# Shaping a minibinder for an LGFP repeat protein

The target is an LGFP repeat-containing protein from Cellulosimicrobium, possibly just one domain of it.

Target sequence: ACAQRFERGTLTYRPGTPTVYVIGALHTAWQKEGAESGAFGFPTGAERRSGSHTLQDFERGVLVFTPQATVLRLRTEIAQAWRTNQARLGFPLADEVRVGTDRSQRFERGSVVVRANGSVVISAP

Starting minibinder: MKIYKLAEVIVEDKNGKRVKTDLYLEESEDKNGIYTSRLFVLYKGKKYYLKKDQNSKLELLDDGQPYFVFYFDNIIVYIKARPQ

Modelled complex:
């Protein structure tokens, strides 16, 4: 794997996958998480627009740039649950929070909770 | 709209001549309030936007170093890569 980091952007390459880059607010948030060596790992696709939001998928999550110019983090199990339930849930409203031993994240039309035992509970219409 | 210079990169023209130019990050908000970010190279007064979904290759150049390669109709852009 290869990367070239600039102050406001990083180009990445992983064998067998296309070259992609991380830029702008998504790059700032990704760097704070430790970039390719951090919690999210390498990007797995180019940034893409979804309505008024801009998204980028990573090995271990999704970063979401909102119309309010903030970046929200969907991590691991919550990111996976969201990918398969995006229409029901809508976009995230805030980063996840800890509720006791659970991880909870609010979305426009629901929530996702990851219990300490790893079970994932989706509450949405 | 905000523009940030990121790095020097190499541009090769159709005759194979290589020159250095600058890579930029462009940040803008459209009339609907949607923010966009794009990378571009400025060469002879023209902006060349790097496609976000282009299948770029890594190539070794004559200096033995790997580069990300972006093809356009009339130029090739090389951006130095670093192994991880």
């Amino acid at each position: 794997a290869c990367a070239q980091r600039f102050e406001r952007g990083t180009l990445t390459y992983r064998p067998g996958t296309p070259t992609v880059y991380v830029i702008g607010a998504l790059h700032t948030a990704w760097q704070k998480e430790g970039a390719e060596s951090g919690a999210f790992g390498f990007p797995t696709g180019a940034e893409r627009r979804s309505g008024s939001h801009t998204l980028q998928d990573f090995e271990r999550g999704v970063l979401v740039f909102t119309p309010q110019a903030t970046v929200l983090r969907l991590r691991t199990e919550i990111a996976q649950a969201w990918r398969t339930n995006q229409a029901r849930l809508g976009f995230p409203l805030a980063d996840e929070v800890r509720v006791g031993t659970d991880r909870s994240q609010r979305f426009e039309r629901g929530s996702v909770v990851v219990r300490a035992n790893g079970s994932v509970v989706i509450s949405a219409p | 709209m905000k523009i940030y210079k990121l790095a020097e990169v190499i541009v090769e023209d159709k005759n194979g001549k290589r020159v250095k130019t600058d890579l930029y990050l462009e940040e803008s908000e459209d009339k609907n309030g949607i923010y966009t970010s794009r990378l571009f190279v400025l060469y002879k007064g023209k902006k060349y936007y790097l496609k976000k979904d282009q299948n770029s290759k890594l190539e070794l150049l004559d200096d033995g170093q790997p580069y990300f390669v972006f093809y356009f109709d009339n130029i090739i852009v090389y951006i130095k890569a670093r192994p991880q």

Every structure and binding outcome here was predicted by computer, not measured.

## 1. S56Q/I79F

The starting binder was the first template, the best design so far. Its S56 grazed target T19, while I79 rested against target F6 and L11. The predicted effect was negative, and the mutant could not be placed reliably on the target. Both replacements added bulk, so crowding is a plausible cause.

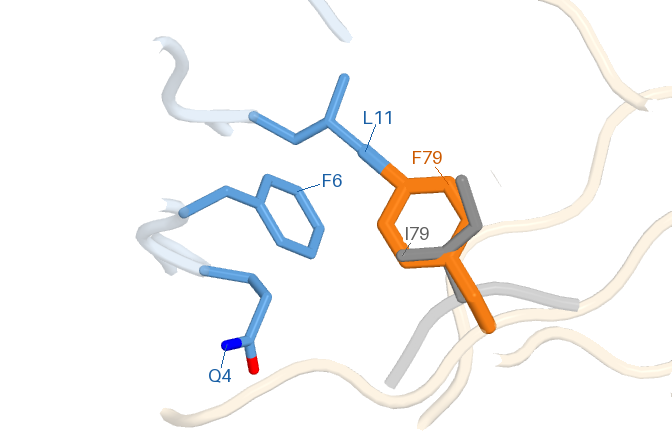
I79F near target Q4, F6 and L11, with the old side chain in gray, the new one in orange and target residues in blue. Here and below, any dashes link polar atoms that lie close in one sampled model; some don't hold up in repeat predictions, and the text doesn't count them.

## 2. L58M/Q84R

L58 lay against target C2 and Y13. The binder's last residue, Q84, formed a backbone hydrogen bond with target A1 and also touched target C2, A3, E36 and F42. The predicted effect was neutral, so the template stayed. M58 kept leucine's partners. R84 held the backbone bond and gained a salt bridge to target E36, but left F42 and approached the target's positive R5, changes that may have cancelled out.

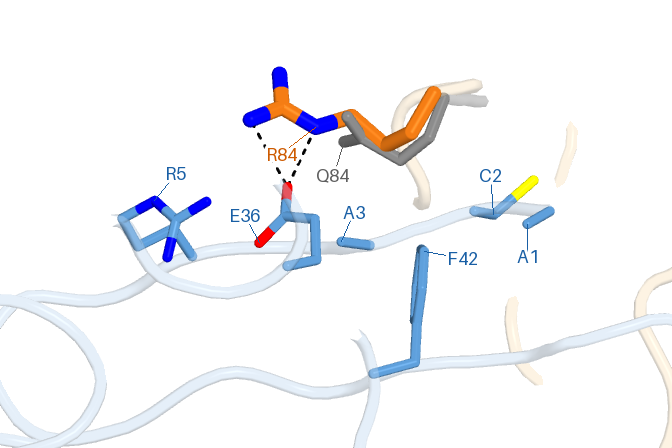
Q84R with target A1, C2, A3, R5, E36 and F42.

## 3. Y4Q/F68L

Y4 leaned on target R8, and F68 reached across target Q4, L11, T12, Y13 and T19. This pair had a negative predicted effect and left the binding position uncertain. Leucine probably could not cover the ring's broad footprint, although Y4Q may have contributed.

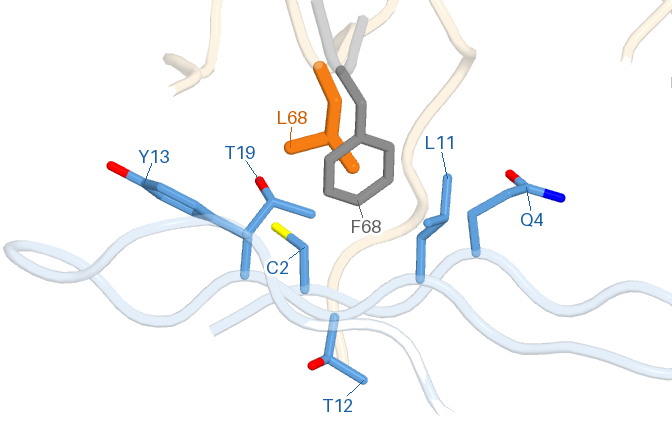
F68L beside target Q4, L11, T12, Y13 and T19.

## 4. A7K/L23S

A7 and L23, on neighboring binder strands, both touched target F6. Replacing them was negative in the prediction, with no dependable complex emerging. An aromatic ring generally favors nonpolar company, which a charged lysine and a small polar serine would supply poorly.

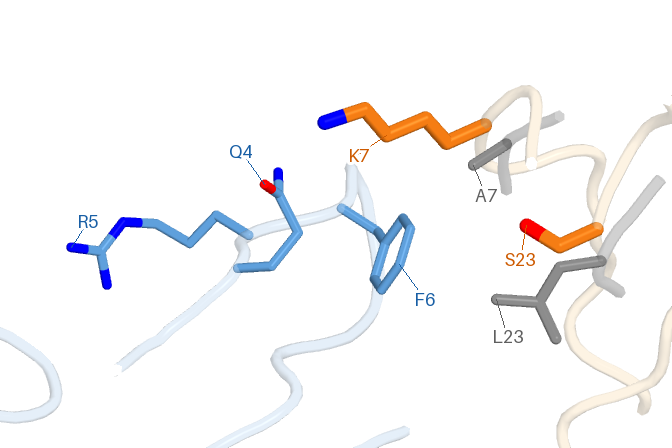
A7K/L23S around target Q4, R5 and F6.

## 5. K52R/R82Q

In the binder's loops, K52 touched target Y21 and formed a salt bridge with target E47, while R82 made a backbone hydrogen bond with target A3. The predicted effect was positive, and this mutant became the template. R52 and Q82 kept the same interactions, so the contacts do not explain the gain. Arginine's flat, charged tip might better suit a site offering both a ring and an acid.

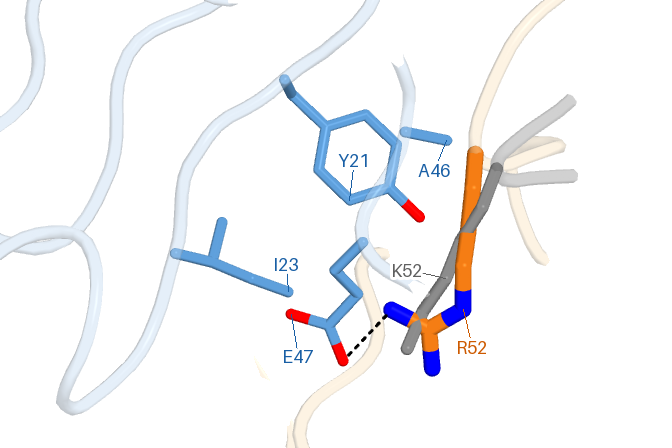
K52R with target Y21, I23, A46 and E47.

## 6. L50P/K80E

L50 used its backbone to hydrogen-bond with target Y21, and K80 only brushed target Q4. The prediction showed a negative effect and no settled binding position. Exchanging leucine for rigid proline may have distorted the loop that made the bond, but the charge reversal at 80 could also have mattered.

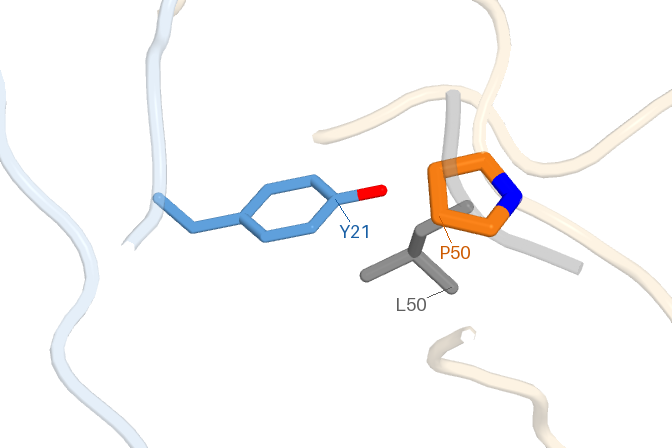
L50P next to target Y21.

## 7. F70V/P83L

F70 sat against target L11, while P83 lightly touched target A1 and C2. Together the replacements had a negative predicted effect, and the binder's placement became unreliable. Valine is much shorter than phenylalanine and may have left a gap near L11, though its role was not isolated.

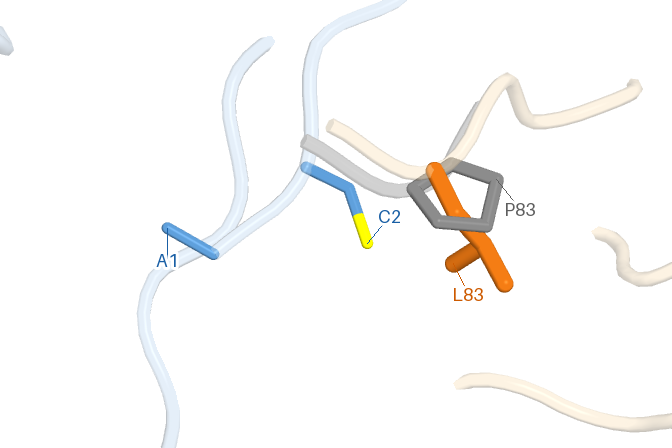
P83L near target A1 and C2.

## 8. I34K/F68S

I34 rested on target R49, and F68 spanned target A3, L11, T12, Y13 and T19. The predicted effect was strongly negative. No trustworthy complex remained, and there were two plausible reasons: lysine brought a positive charge toward R49, and serine removed the broad nonpolar surface at 68. Both mutants lacking that ring had now fared poorly.

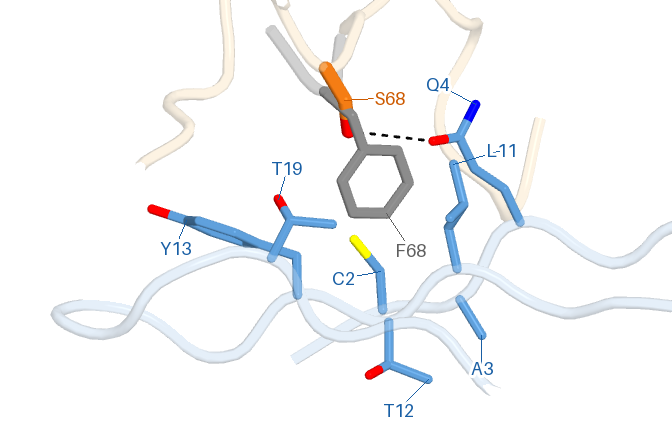
F68S facing target A3, L11, T12, Y13 and T19.

## 9. Y4M/Y35Q

The binder's Y4 touched target R8, and Y35 touched target F65. The predicted effect was negligible, and the template was retained. M4 kept R8 and added target E7, while Q35 still met F65. Elsewhere, binder E27 formed a salt bridge with target R8, and binder I34 reached target S52. Neither tyrosine seemed essential, which pointed toward F68L as the problem in mutant 3.

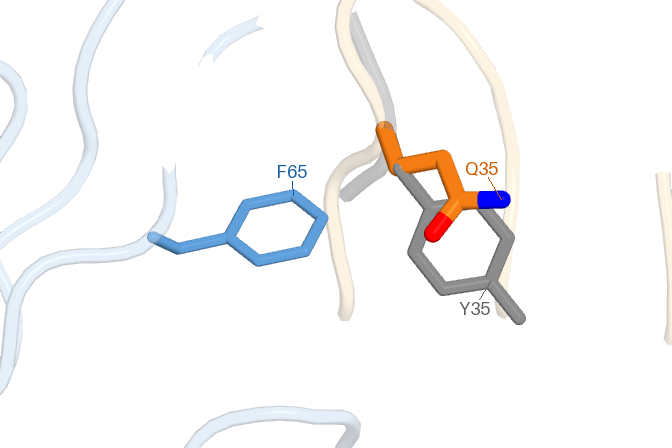
Y35Q alongside target F65.

## 10. L6Q/I34F/Y78I

L6 contacted target F6, I34 contacted target R49, and Y78 had no consistent target partner. The trio's predicted effect was positive, and all three entered the template.

Q6 kept F6, reached target R8 and hydrogen-bonded to its backbone, something leucine's side chain cannot do. F34 covered target S52 as well as R49, and binder F68 picked up target Q4. I78 stayed out of the interface. The new bond and the wider ring, well suited to lying against arginine, were both plausible contributors.

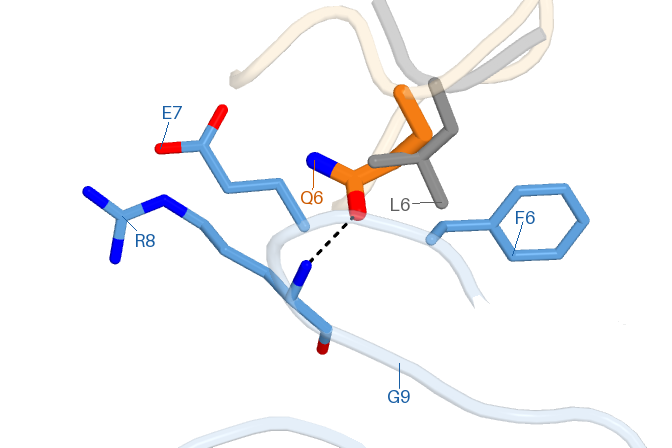
L6Q with target F6, E7, R8 and G9.

## 11. F70Y/Q82K

F70 lay on target L11, and Q82 shared a backbone hydrogen bond with target A3. These replacements were positive in the prediction and were carried forward. Y70 made only light contact with target L11, T19 and Y21, while K82 preserved the bond. The contacts offered no clear reason for the gain. The A3 bond had now survived three different side chains, as befits an interaction between backbones.

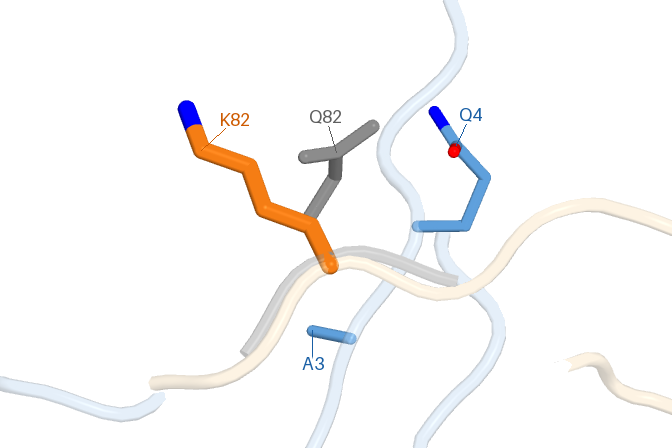
Q82K beside target A3 and Q4.

## 12. A7R/L50Q/A81V

A7 touched target F6, L50's backbone bonded to target Y21, and A81 sat against target C2. A large negative effect was predicted, with no credible binding position. As in mutant 4, a long, charged side chain at 7 may not have fitted beside F6. However, this was also a second setback involving the loss of L50, and valine added bulk near C2.

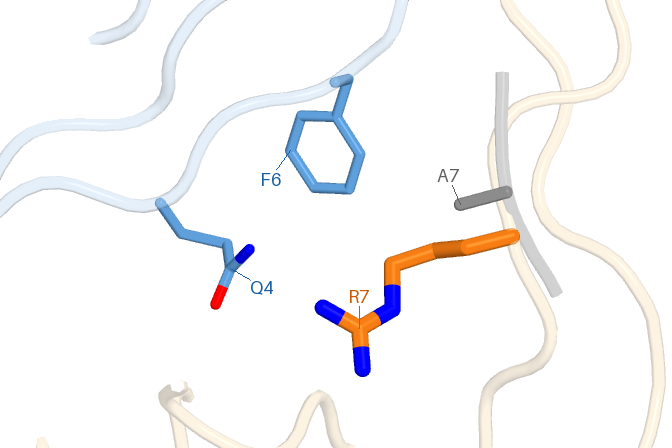
A7R near target Q4 and F6.

## 13. Q6H/F34L

Q6 touched target F6 and R8 and hydrogen-bonded to the R8 backbone. F34 by now covered target R49, S52 and P67. The predicted effect was sharply negative. H6 still touched F6 and R8 and added target E7, but the hydrogen bond disappeared, while L34 lost P67. Glutamine's flexible amide and phenylalanine's reach may each have mattered.

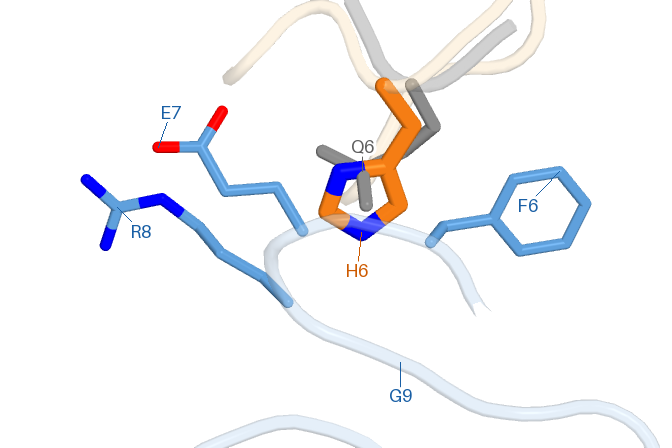
Q6H with target F6, E7, R8 and G9.

## 14. L25I/L39Q

L25 nestled against target R8 and I23, and L39 against target Y21 and I23. For this pair the predicted effect was strongly negative, and the complex became uncertain. Glutamine probably suited the nonpolar patch around I23 poorly. Even isoleucine could have disturbed the fit, since it branches closer to the backbone than leucine.

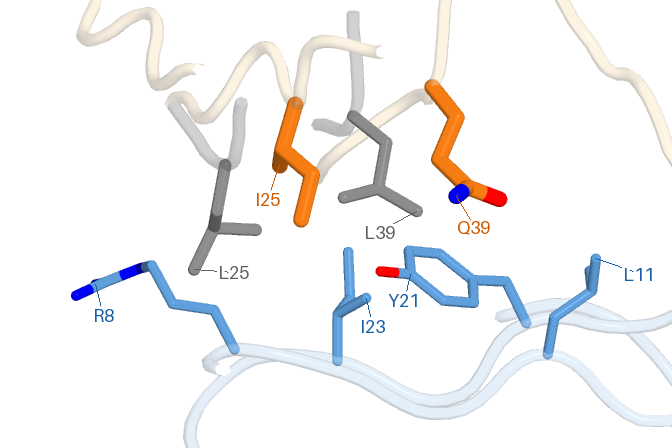
L39Q/L25I around target R8, L11, Y21 and I23.

## 15. Q6Y/F34I

In the template, Q6 touched target F6 and bonded to the backbone of target R8, while F34 met target R49, S52 and P67. Changing both had a large negative predicted effect, leaving no reliable placement. Isoleucine at 34 had supported a complex in earlier templates, so suspicion fell more on Y6, whose bulky ring may have been unable to reproduce glutamine's bond.

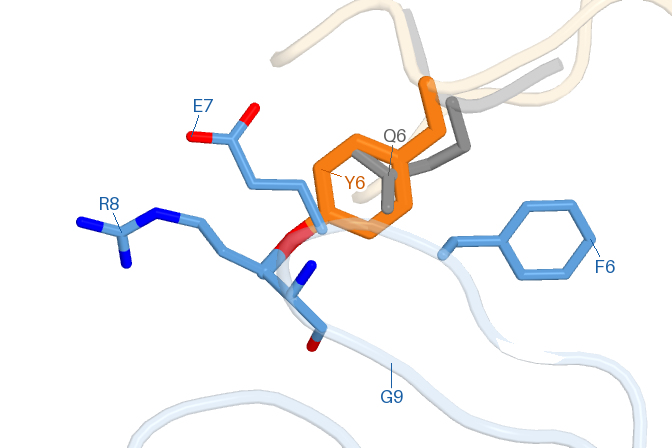
Q6Y near target F6, E7, R8 and G9.

## 16. Y35P/P83I

Y35 rested against target F65, and P83 skimmed target A1 and C2. The predicted effect came out positive, making this the new template. P35 and I83 kept the same partners, so the contacts left the gain unexplained. A shift in local backbone shape is possible, since one proline arrived and another left. The result also made F70V the likelier problem in mutant 7, where position 83 had received a similar side chain.

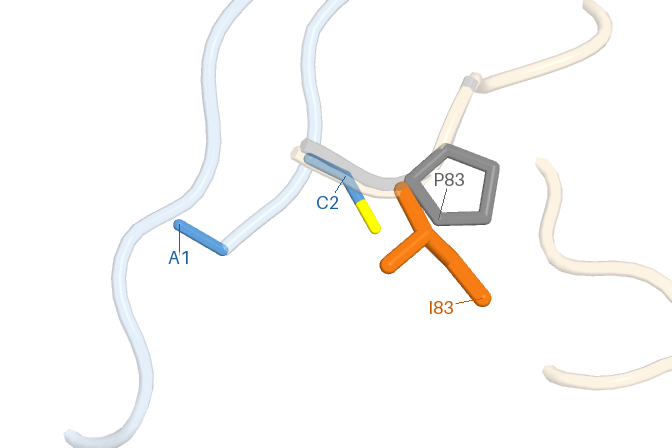
P83I beside target A1 and C2.

## 17. E29K/N55Q

Neither binder E29 nor N55 had a persistent target contact. The pair's predicted effect was positive, and both joined the template. K29 and Q55 had no steady partners either. However, binder E27 gained a salt bridge to target R8 and binder F34 regained target P67, while binder D53 lost target A46. Any benefit was probably indirect, perhaps through a small adjustment in how the binder sat.

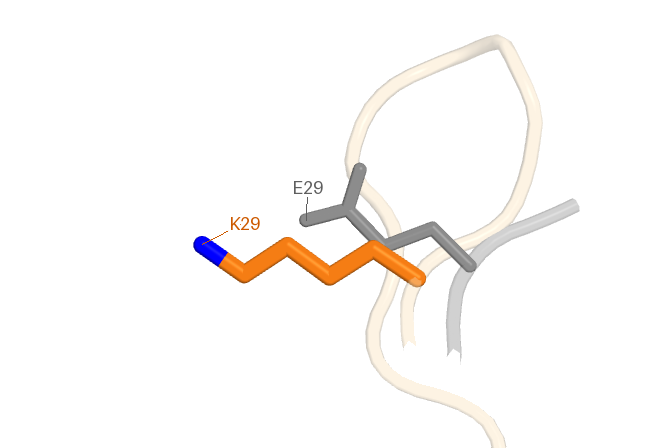
E29K, with no target residue close enough to be drawn.

## 18. P66L/A81G

P66 pressed against target C2, and A81 lightly touched target C2, A3 and Q4. The prediction gave a strongly negative effect. L66 had no stable target contact, and G81 only brushed C2 and Q4. Farther away, binder E27, F34 and R52 lost their respective contacts with target R8, P67 and A46. Removing a rigid proline and adding a flexible glycine may have loosened the whole fit.

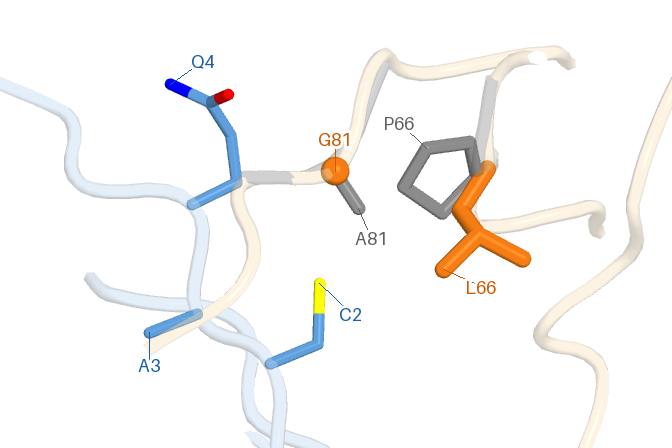
A81G/P66L near target C2, A3 and Q4.

## The final design

Mutant 17 was the best overall, with a confidently modelled interface and a strongly positive predicted effect relative to the start. It carried L6Q/E29K/I34F/Y35P/K52R/N55Q/F70Y/Y78I/R82K/P83I.

Final sequence: MKIYKQAEVIVEDKNGKRVKTDLYLEESKDKNGFPTSRLFVLYKGKKYYLKRDQQSKLELLDDGQPYFVYYFDNIIVIIKAKIQ

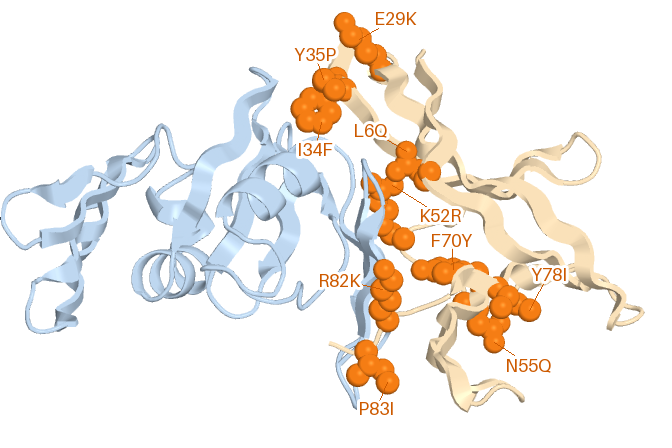
The final complex, with the target in pale blue, the binder in pale orange and side chains that differ from the start as orange spheres.

## What this target wants from a binder

Because replacements always came in groups, single-position preferences are inferences. The predictions favor nonpolar cover over the target's strands: binder F68 across target L11, T12 and Y13, small A7 with L23 at target F6, and L25 and L39 around target I23. Binder L58 and P66 cover target C2, I79 meets target L11, and an aromatic ring appears preferable at 70.

Around that surface, the predictions favor binder Q6 bonding to the backbone of target R8, and F34 lying against target R49 and P67. Binder E27, D30 and R52 form salt bridges with target R8, R49 and E47, respectively. Backbone hydrogen bonds join binder L50 and R52 to target Y21, and binder K82 and Q84 to target A3 and A1. Binder positions 4, 35 and 82 appear to accept varied side chains.

The predictions argue against shrinking binder 68 or 70, placing long charged residues at 7 or rings at 6, and making 23 or 39 polar. They also disfavor a positive charge at 34, facing target R49, and suggest leaving binder L50, P66 and A81 as they are.